The target is a DUF2750 domain-containing protein from Mesorhizobium.

Target sequence: MENNAKPDLSSVTRLPSANISTGDDELDSARIEARQYLEFYTWVSAIKDEYLGYAAEGVIYIFLFEIETRRPDVNPWTWVIVGDVPPTYLPADDGKTPFEALDGYIGALEDWVEAARTGKSVAKLIPVNIEANPANAEMLASRLKFLDEKILPELKR

Starting minibinder sequence: MSDRKLSPEEFEEAMEEVFALLEEAFGFGGPWHDELLKKHADQPEKAQRYLESLAEKAERRLRR

Structure prediction before any mutation:
């Protein structure tokens, strides 16, 4: 039985139907990327509604999707983060606002970075979808440091 | 939107081209997508559409 994992919809802006441009070409392109990333997962049977949580041009976009899922254990409210970062979805269980979603994303990827730096397994960590080696870890760490220091403080706690 | 399904060789070539565009546009971006695209090779139409969206993203950034 799904309960209480719905995000704070006052923290996001509902987007027009997927066939209607927002008028912002970069946002439209990021939205398409996020939607298509989610559609890879076979348990996503439909995307019912789409919201913008945060946008930093050329850096990161945070979207919230209401999906129809074939798996009853998967939260139908899902964050998707795209940009100059690995694409990732996060269920709304892990955060109810764009701030909480980004904070959780940074934390999960920092765990991956530490494992990749030290030659430890990444198998049980958030999938980053690149080779786990120190060079890639440092590249990702640089992105995470920027997000943590410059982007995350811009979002409301 | 392309309605032509790419062969595996054509897809890999397109992927390399798009990853080069992402690197030029963002400085590091292709690897974020490589394993995702490979892991979902059983969904070639979705993979091709995703790759096309990445190409558009990179081209838009490079146009300023």
């Amino acid at each position: 039985m799904e309960n209480n994992a719905k995000p704070d919809l006052s923290s996001v802006t509902r987007l027009p139907s997927a066939n209607i441009s927002t008028g912002d070409d970069e946002l439209d392109s990021a939205r398409i990327e996020a939607r298509q990333y989610l559609e890879f997962y076979t348990w996503v049977s439909a995307i019912k509604d789409e919201y913008l949580g945060y946008a930093a041009e050329g850096v990161i976009y945070i979207f919230l999707f209401e999906i129809e899922t074939r798996r009853p254990d998967v939260n139908p409210w899902t964050w998707v983060i795209v940009g100059d970062v690995p694409p990732t979805y996060l269920p709304a269980d892990d955060g109810k606002t764009p701030f909480e979603a980004l904070d959780g994303y940074i934390g999960a990827l920092e765990d991956w970075v530490e494992a990749a730096r030290t030659g430890k397994s990444v198998a049980k960590l958030i999938p980053v979808n690149i080779e786990a080696n120190p060079a890639n870890a440092e590249m990702l760490a640089s992105r995470l440091k920027f997000l943590d220091e410059k982007i995350l403080p811009e979002l409301k706690r | 939107m392309s309605d032509r399904k790419l062969s595996p060789e054509e897809f890999e070539e397109a992927m390399e081209e798009v990853f080069a565009l992402l690197e030029e546009a963002f400085g590091f971006g292709g690897p974020w997508h490589d394993e995702l695209l490979k892991k979902h090779a059983d969904q070639p139409e979705k993979a091709q559409r995703y790759l096309e969206s990445l190409a558009e993203k990179a081209e838009r950034r490079l146009r300023r």

All structures and binding outcomes described here are computed predictions, not measurements.

The first design makes the change S53V in the binder's third helix, where Ser53 hydrogen-bonds to the target's Gln36. Predicted affinity stays about the same, so the starting sequence remains the incumbent, the best design so far. Valine packs against the target's Ile32 and Glu33, but the hydrogen bond goes, and the binder's Tyr50 and Leu54 lose contact with Glu33. The gains and losses may simply cancel.

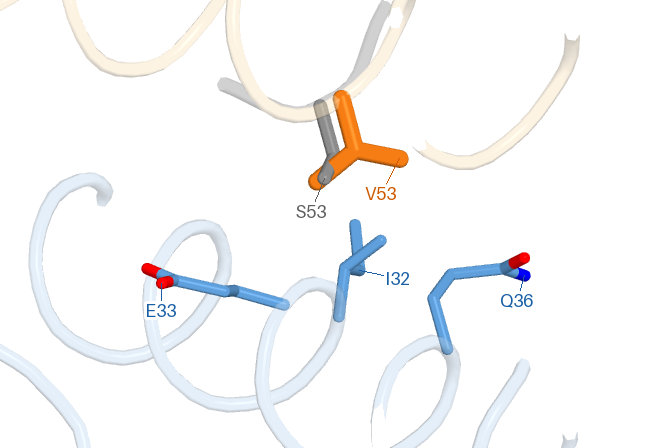
S53V is shown with the old side chain in gray, the new one in orange, and the target's Ile32, Glu33 and Gln36 in blue. Only one of the repeated predictions is pictured each time, with dashes for its possible hydrogen bonds; the description keeps to bonds found in a majority of the models.

In the binder's second helix, L36Y replaces a leucine that rests against the target's Tyr37 and Phe40. This change is expected to reduce affinity and is dropped. The variant cannot be placed on the target with confidence, so its contacts are unknown, though tyrosine may be too bulky for the space beside those rings.

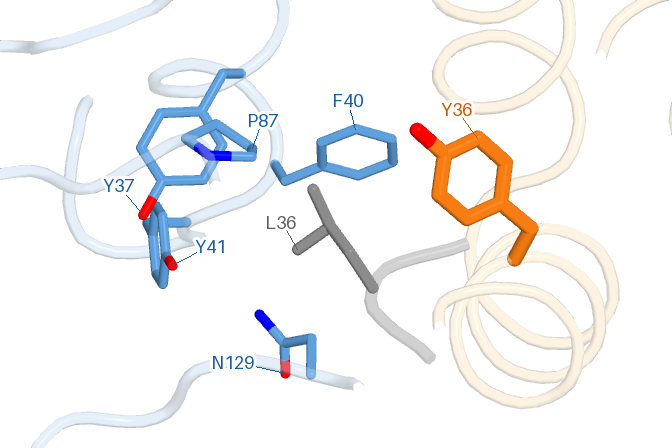
L36Y is overlaid on the earlier design's pose, with the target's Tyr37, Phe40, Tyr41, Pro87 and Asn129.

L54K puts a positive charge in the third helix, where the binder's Leu54 lies against the target's Glu33. Affinity is predicted to fall, and leucine stays. No reliable pose emerges to explain why, but a nearby acidic residue evidently does not guarantee that a lysine will help.

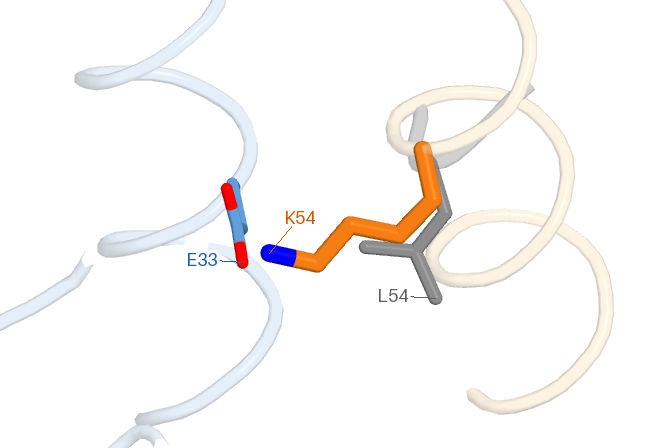
L54K is overlaid on the earlier design's pose, beside the target's Glu33.

D34R reverses the charge of the binder's Asp34, a second-helix residue with no consistent target contact. The design is expected to enhance affinity and becomes the incumbent. Arg34 makes no lasting contact either, but the interface shifts elsewhere. The binder's Trp32 gains a hydrogen bond to the backbone of target Val85 and packs against target Pro87, while binder Arg60 trades a salt bridge with target Asp25 for a hydrogen bond to target Ser29. The binder's Ala47 and Leu54 lose their packing. Any benefit seems indirect, perhaps through a better charge match with a largely acidic site.

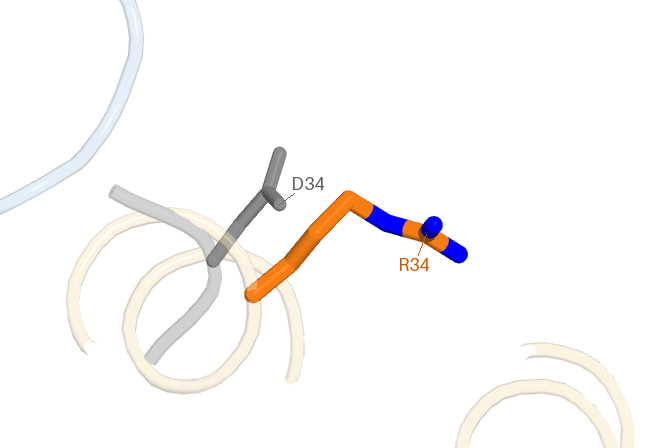
D34R is shown with no target residue close enough to draw.

With Arg34 in place, S53V again replaces the serine that hydrogen-bonds to the target's Gln36. This time the change is expected to enhance affinity, and it is carried forward. Val53 meets the target's Ile32 and Glu33 as before, but now no contacts are lost elsewhere, which may explain the difference. The value of a change can depend on the sequence around it.

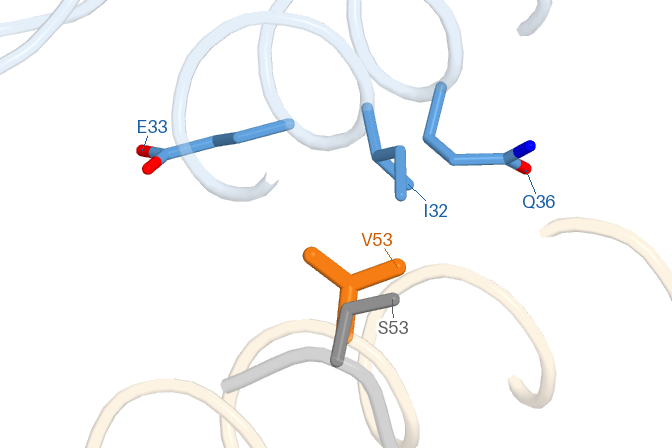
S53V appears with the target's Ile32, Glu33 and Gln36.

K57Q neutralizes the binder's Lys57, which reaches from the third helix to form a salt bridge with the target's Glu33. The prediction is for reduced affinity, so the incumbent stands. Glutamine hydrogen-bonds to the target's Ser29 and Glu33, and among other shifts, binder Leu36 comes away from target Phe40. Neutral hydrogen bonds apparently do not make up for the charge pair.

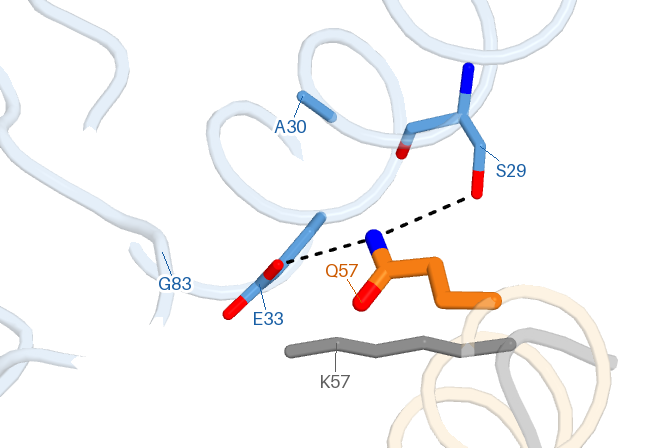
K57Q is drawn with the target's Ser29, Ala30, Glu33 and Gly83.

A turn farther along, R60H replaces an arginine that leans on the target's Glu26 and hydrogen-bonds to its Ser29. This is expected to reduce affinity, and arginine is retained. Histidine contacts the target's Asp25 instead. Being shorter and mostly uncharged, it probably suits this acidic patch less well.

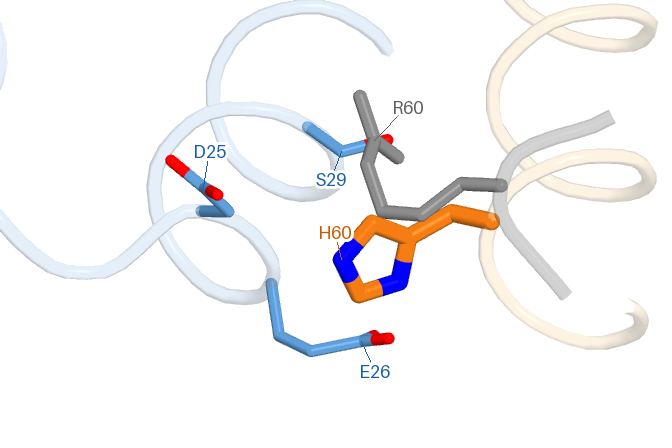
R60H is shown near the target's Asp25, Glu26 and Ser29.

L37Y enlarges a leucine in the binder's second helix that only grazes the target's Phe40. Predicted affinity drops sharply, and the change is discarded. With no dependable pose for the variant, contacts cannot explain the loss. One possibility is that Leu37 helps hold the binder's own helices together in a way that tyrosine cannot.

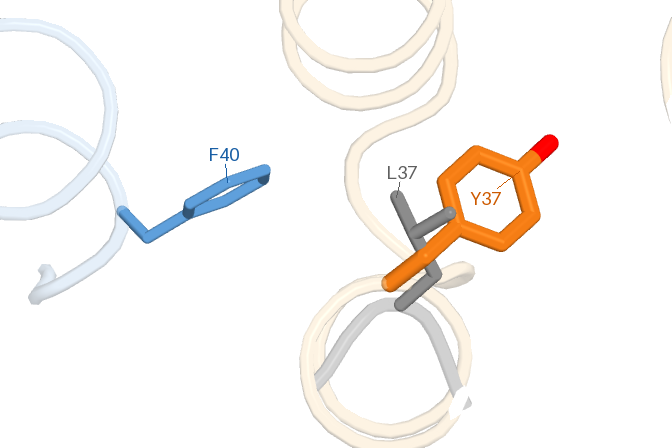
L37Y appears beside the target's Phe40.

In the loop between the binder's second and third helices, Q43M replaces a glutamine that hydrogen-bonds to the backbone of the target's Phe40. The design is expected to reduce affinity greatly and is set aside. Methionine lies against Phe40 but has no amide with which to make that bond, suggesting that the polar link is an important anchor for the loop.

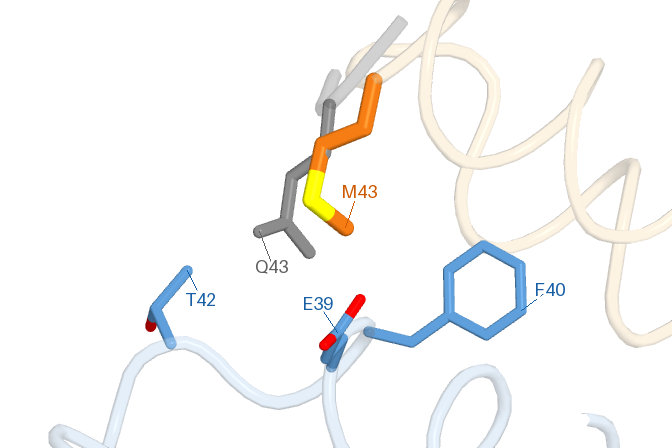
Q43M is drawn with the target's Glu39, Phe40 and Thr42.

A47N alters the third helix where the binder's Ala47 lightly brushes the target's Phe40. Modelled affinity declines, so alanine stays. Asparagine makes similarly faint contact, leaving no clear explanation, although a larger polar group may fit poorly so near an aromatic ring.

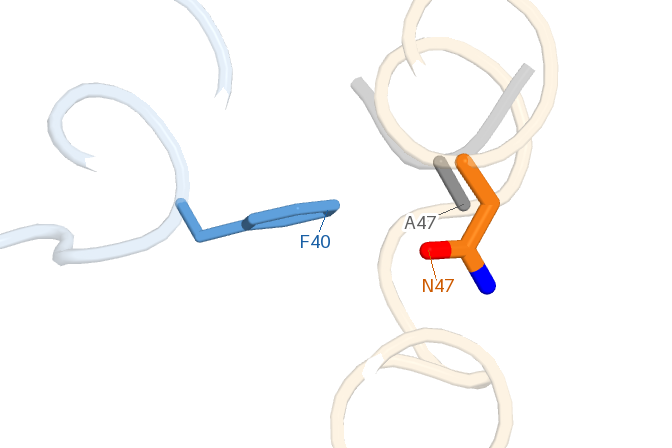
A47N is shown next to the target's Phe40.

E35G removes the side chain of the binder's Glu35, which packs from the second helix against the target's Asn129. The change is expected to enhance affinity and joins D34R/S53V in the incumbent. Glycine scarcely reaches Asn129, and the binder's Trp32 also loses contact with that residue, so packing does not account for the gain. Removing a negative charge near an acidic target may outweigh glycine's usual cost to a helix.

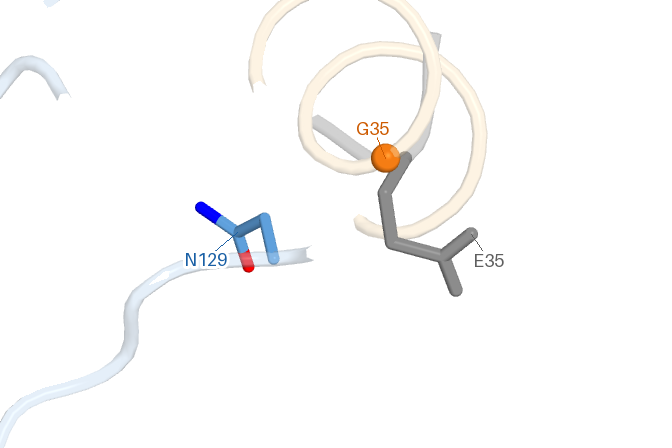
E35G appears with the target's Asn129.

L36F places an aromatic ring where the binder's Leu36 sits against the target's Tyr37 and Phe40. A large reduction in affinity is predicted, and the incumbent holds. Phenylalanine keeps the same partners, but binder His40 loses its packing against target Tyr41, while binder Gln43, Lys57 and Arg60 pick up contacts. The rigid ring may distort a fit that leucine's shape allows.

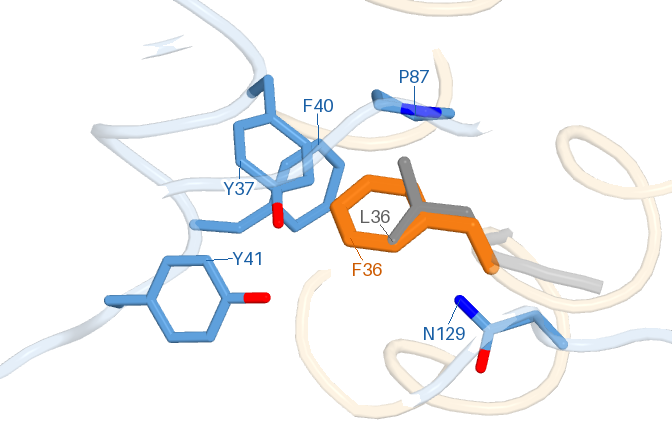
L36F is shown among the target's Tyr37, Phe40, Tyr41, Pro87 and Asn129.

S7T adds a methyl group to Ser7, a loop residue near the binder's amino terminus that has no stable contact with the target. Affinity is expected to be essentially unchanged, and serine is kept. Threonine does not engage the target either, as seems reasonable for a conservative change outside the interface.

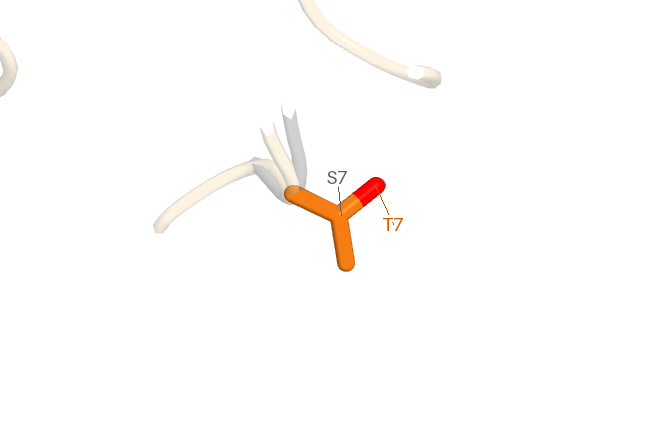
S7T is shown with no target residue within drawing range.

W32L shrinks the binder's Trp32 in the second helix. This tryptophan spreads across the target's Asp84, Val85, Pro86, Pro87 and Met139 and hydrogen-bonds to the Val85 backbone. The change is expected to reduce affinity severely and is not adopted. No trustworthy placement is found for the variant. Leucine has neither the broad ring nor its hydrogen-bond donor, so the binder probably loses a central anchor.

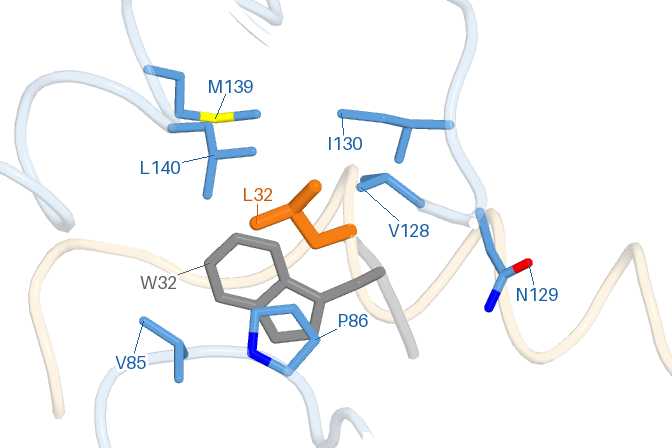
W32L is drawn with the target's Val85, Pro86, Val128, Asn129, Ile130, Met139 and Leu140.

K57L swaps the binder's Lys57, the salt-bridge partner of target Glu33, for a hydrophobic residue. Computed affinity falls steeply, so lysine remains. Leucine settles against the target's Ser29, and distant contacts rearrange, with binder Phe28 leaving the target's Met139 and Arg143 for its Asp84. Together with K57Q, this suggests that the position favors a positive charge, and that a polar substitute costs less than a nonpolar one.

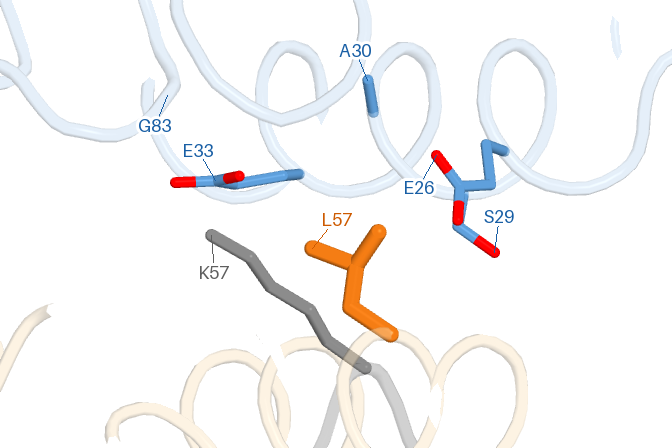
K57L appears with the target's Glu26, Ser29, Ala30, Glu33 and Gly83.

V53A trims the binder's Val53, which packs against the target's Ile32 and Glu33. Little difference in affinity is expected, and the incumbent keeps valine. Alanine only skims those residues and target Gln36, but the binder's Leu54 and Lys57 gain packing, and its Arg61 forms a salt bridge with target Glu26. These gains may compensate, so valine's own packing seems dispensable.

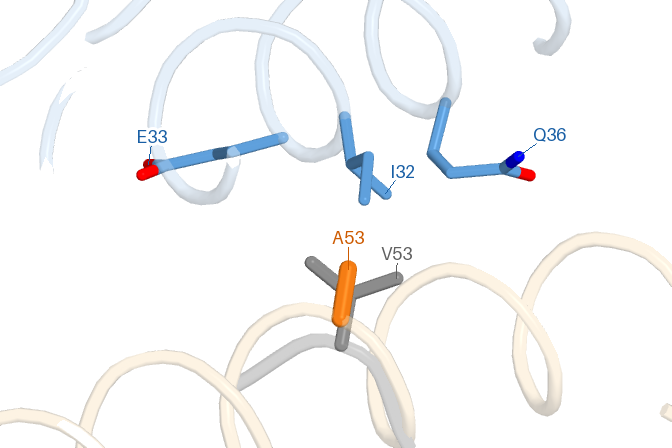
V53A is shown facing the target's Ile32, Glu33 and Gln36.

L36Y is now made on the D34R/E35G/S53V background, where the binder's Leu36 still contacts the target's Tyr37 and Phe40. It is expected to reduce affinity markedly and is rejected. Tyrosine packs against both and hydrogen-bonds to the Tyr37 backbone, yet binder His40 loses target Tyr41, just as with L36F. Every aromatic replacement tried here fares worse than leucine, which points to the ring's bulk or shape as the likely problem.

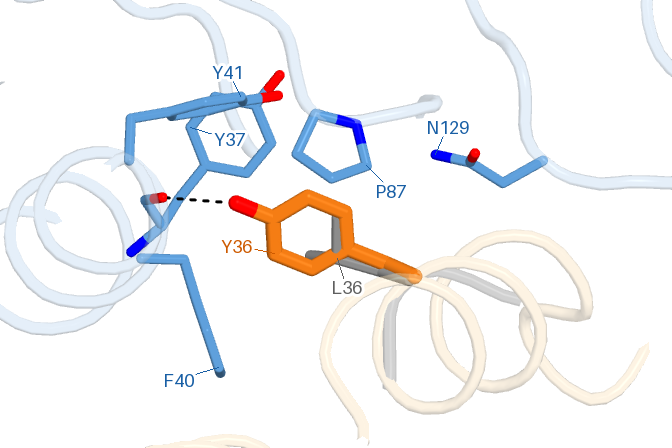
L36Y is drawn among the target's Tyr37, Phe40, Tyr41, Pro87 and Asn129.

The best design overall carries D34R/E35G/S53V. Together these changes are expected to enhance affinity greatly over the start, and the interface is predicted with confidence.

Final minibinder sequence: MSDRKLSPEEFEEAMEEVFALLEEAFGFGGPWHRGLLKKHADQPEKAQRYLEVLAEKAERRLRR

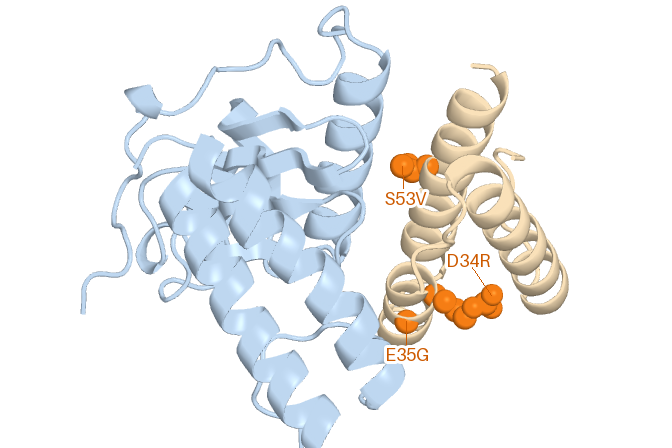
The whole final complex is shown with the target in pale blue, the binder in pale orange, and the side chains that differ from the start as orange spheres.

Against this target, the predictions favor a binder with tryptophan at position 32, covering the target's loop from Asp84 to Pro87 and bonding to its backbone. Around the target's Tyr37 and Phe40, they favor leucine at binder positions 36 and 37, a hydrogen-bonding glutamine at 43 and a small alanine at 47. The binder's His40, Lys46 and Tyr50 also pack there, though none is varied. Along the target's acidic helix, the preferred binder residues are lysine at 57 to pair with target Glu33, arginine at 60, leucine at 54, and a small nonpolar side chain, valine or alanine, at 53.

The predictions also favor replacing the acidic residues at binder positions 34 and 35, with arginine and glycine respectively, even though neither replacement makes firm contact. They argue against aromatic rings at 36, tyrosine at 37, shrinking Trp32, and giving up the hydrogen bond of Gln43 or the charge of Lys57, even when the substitute makes new contacts of its own.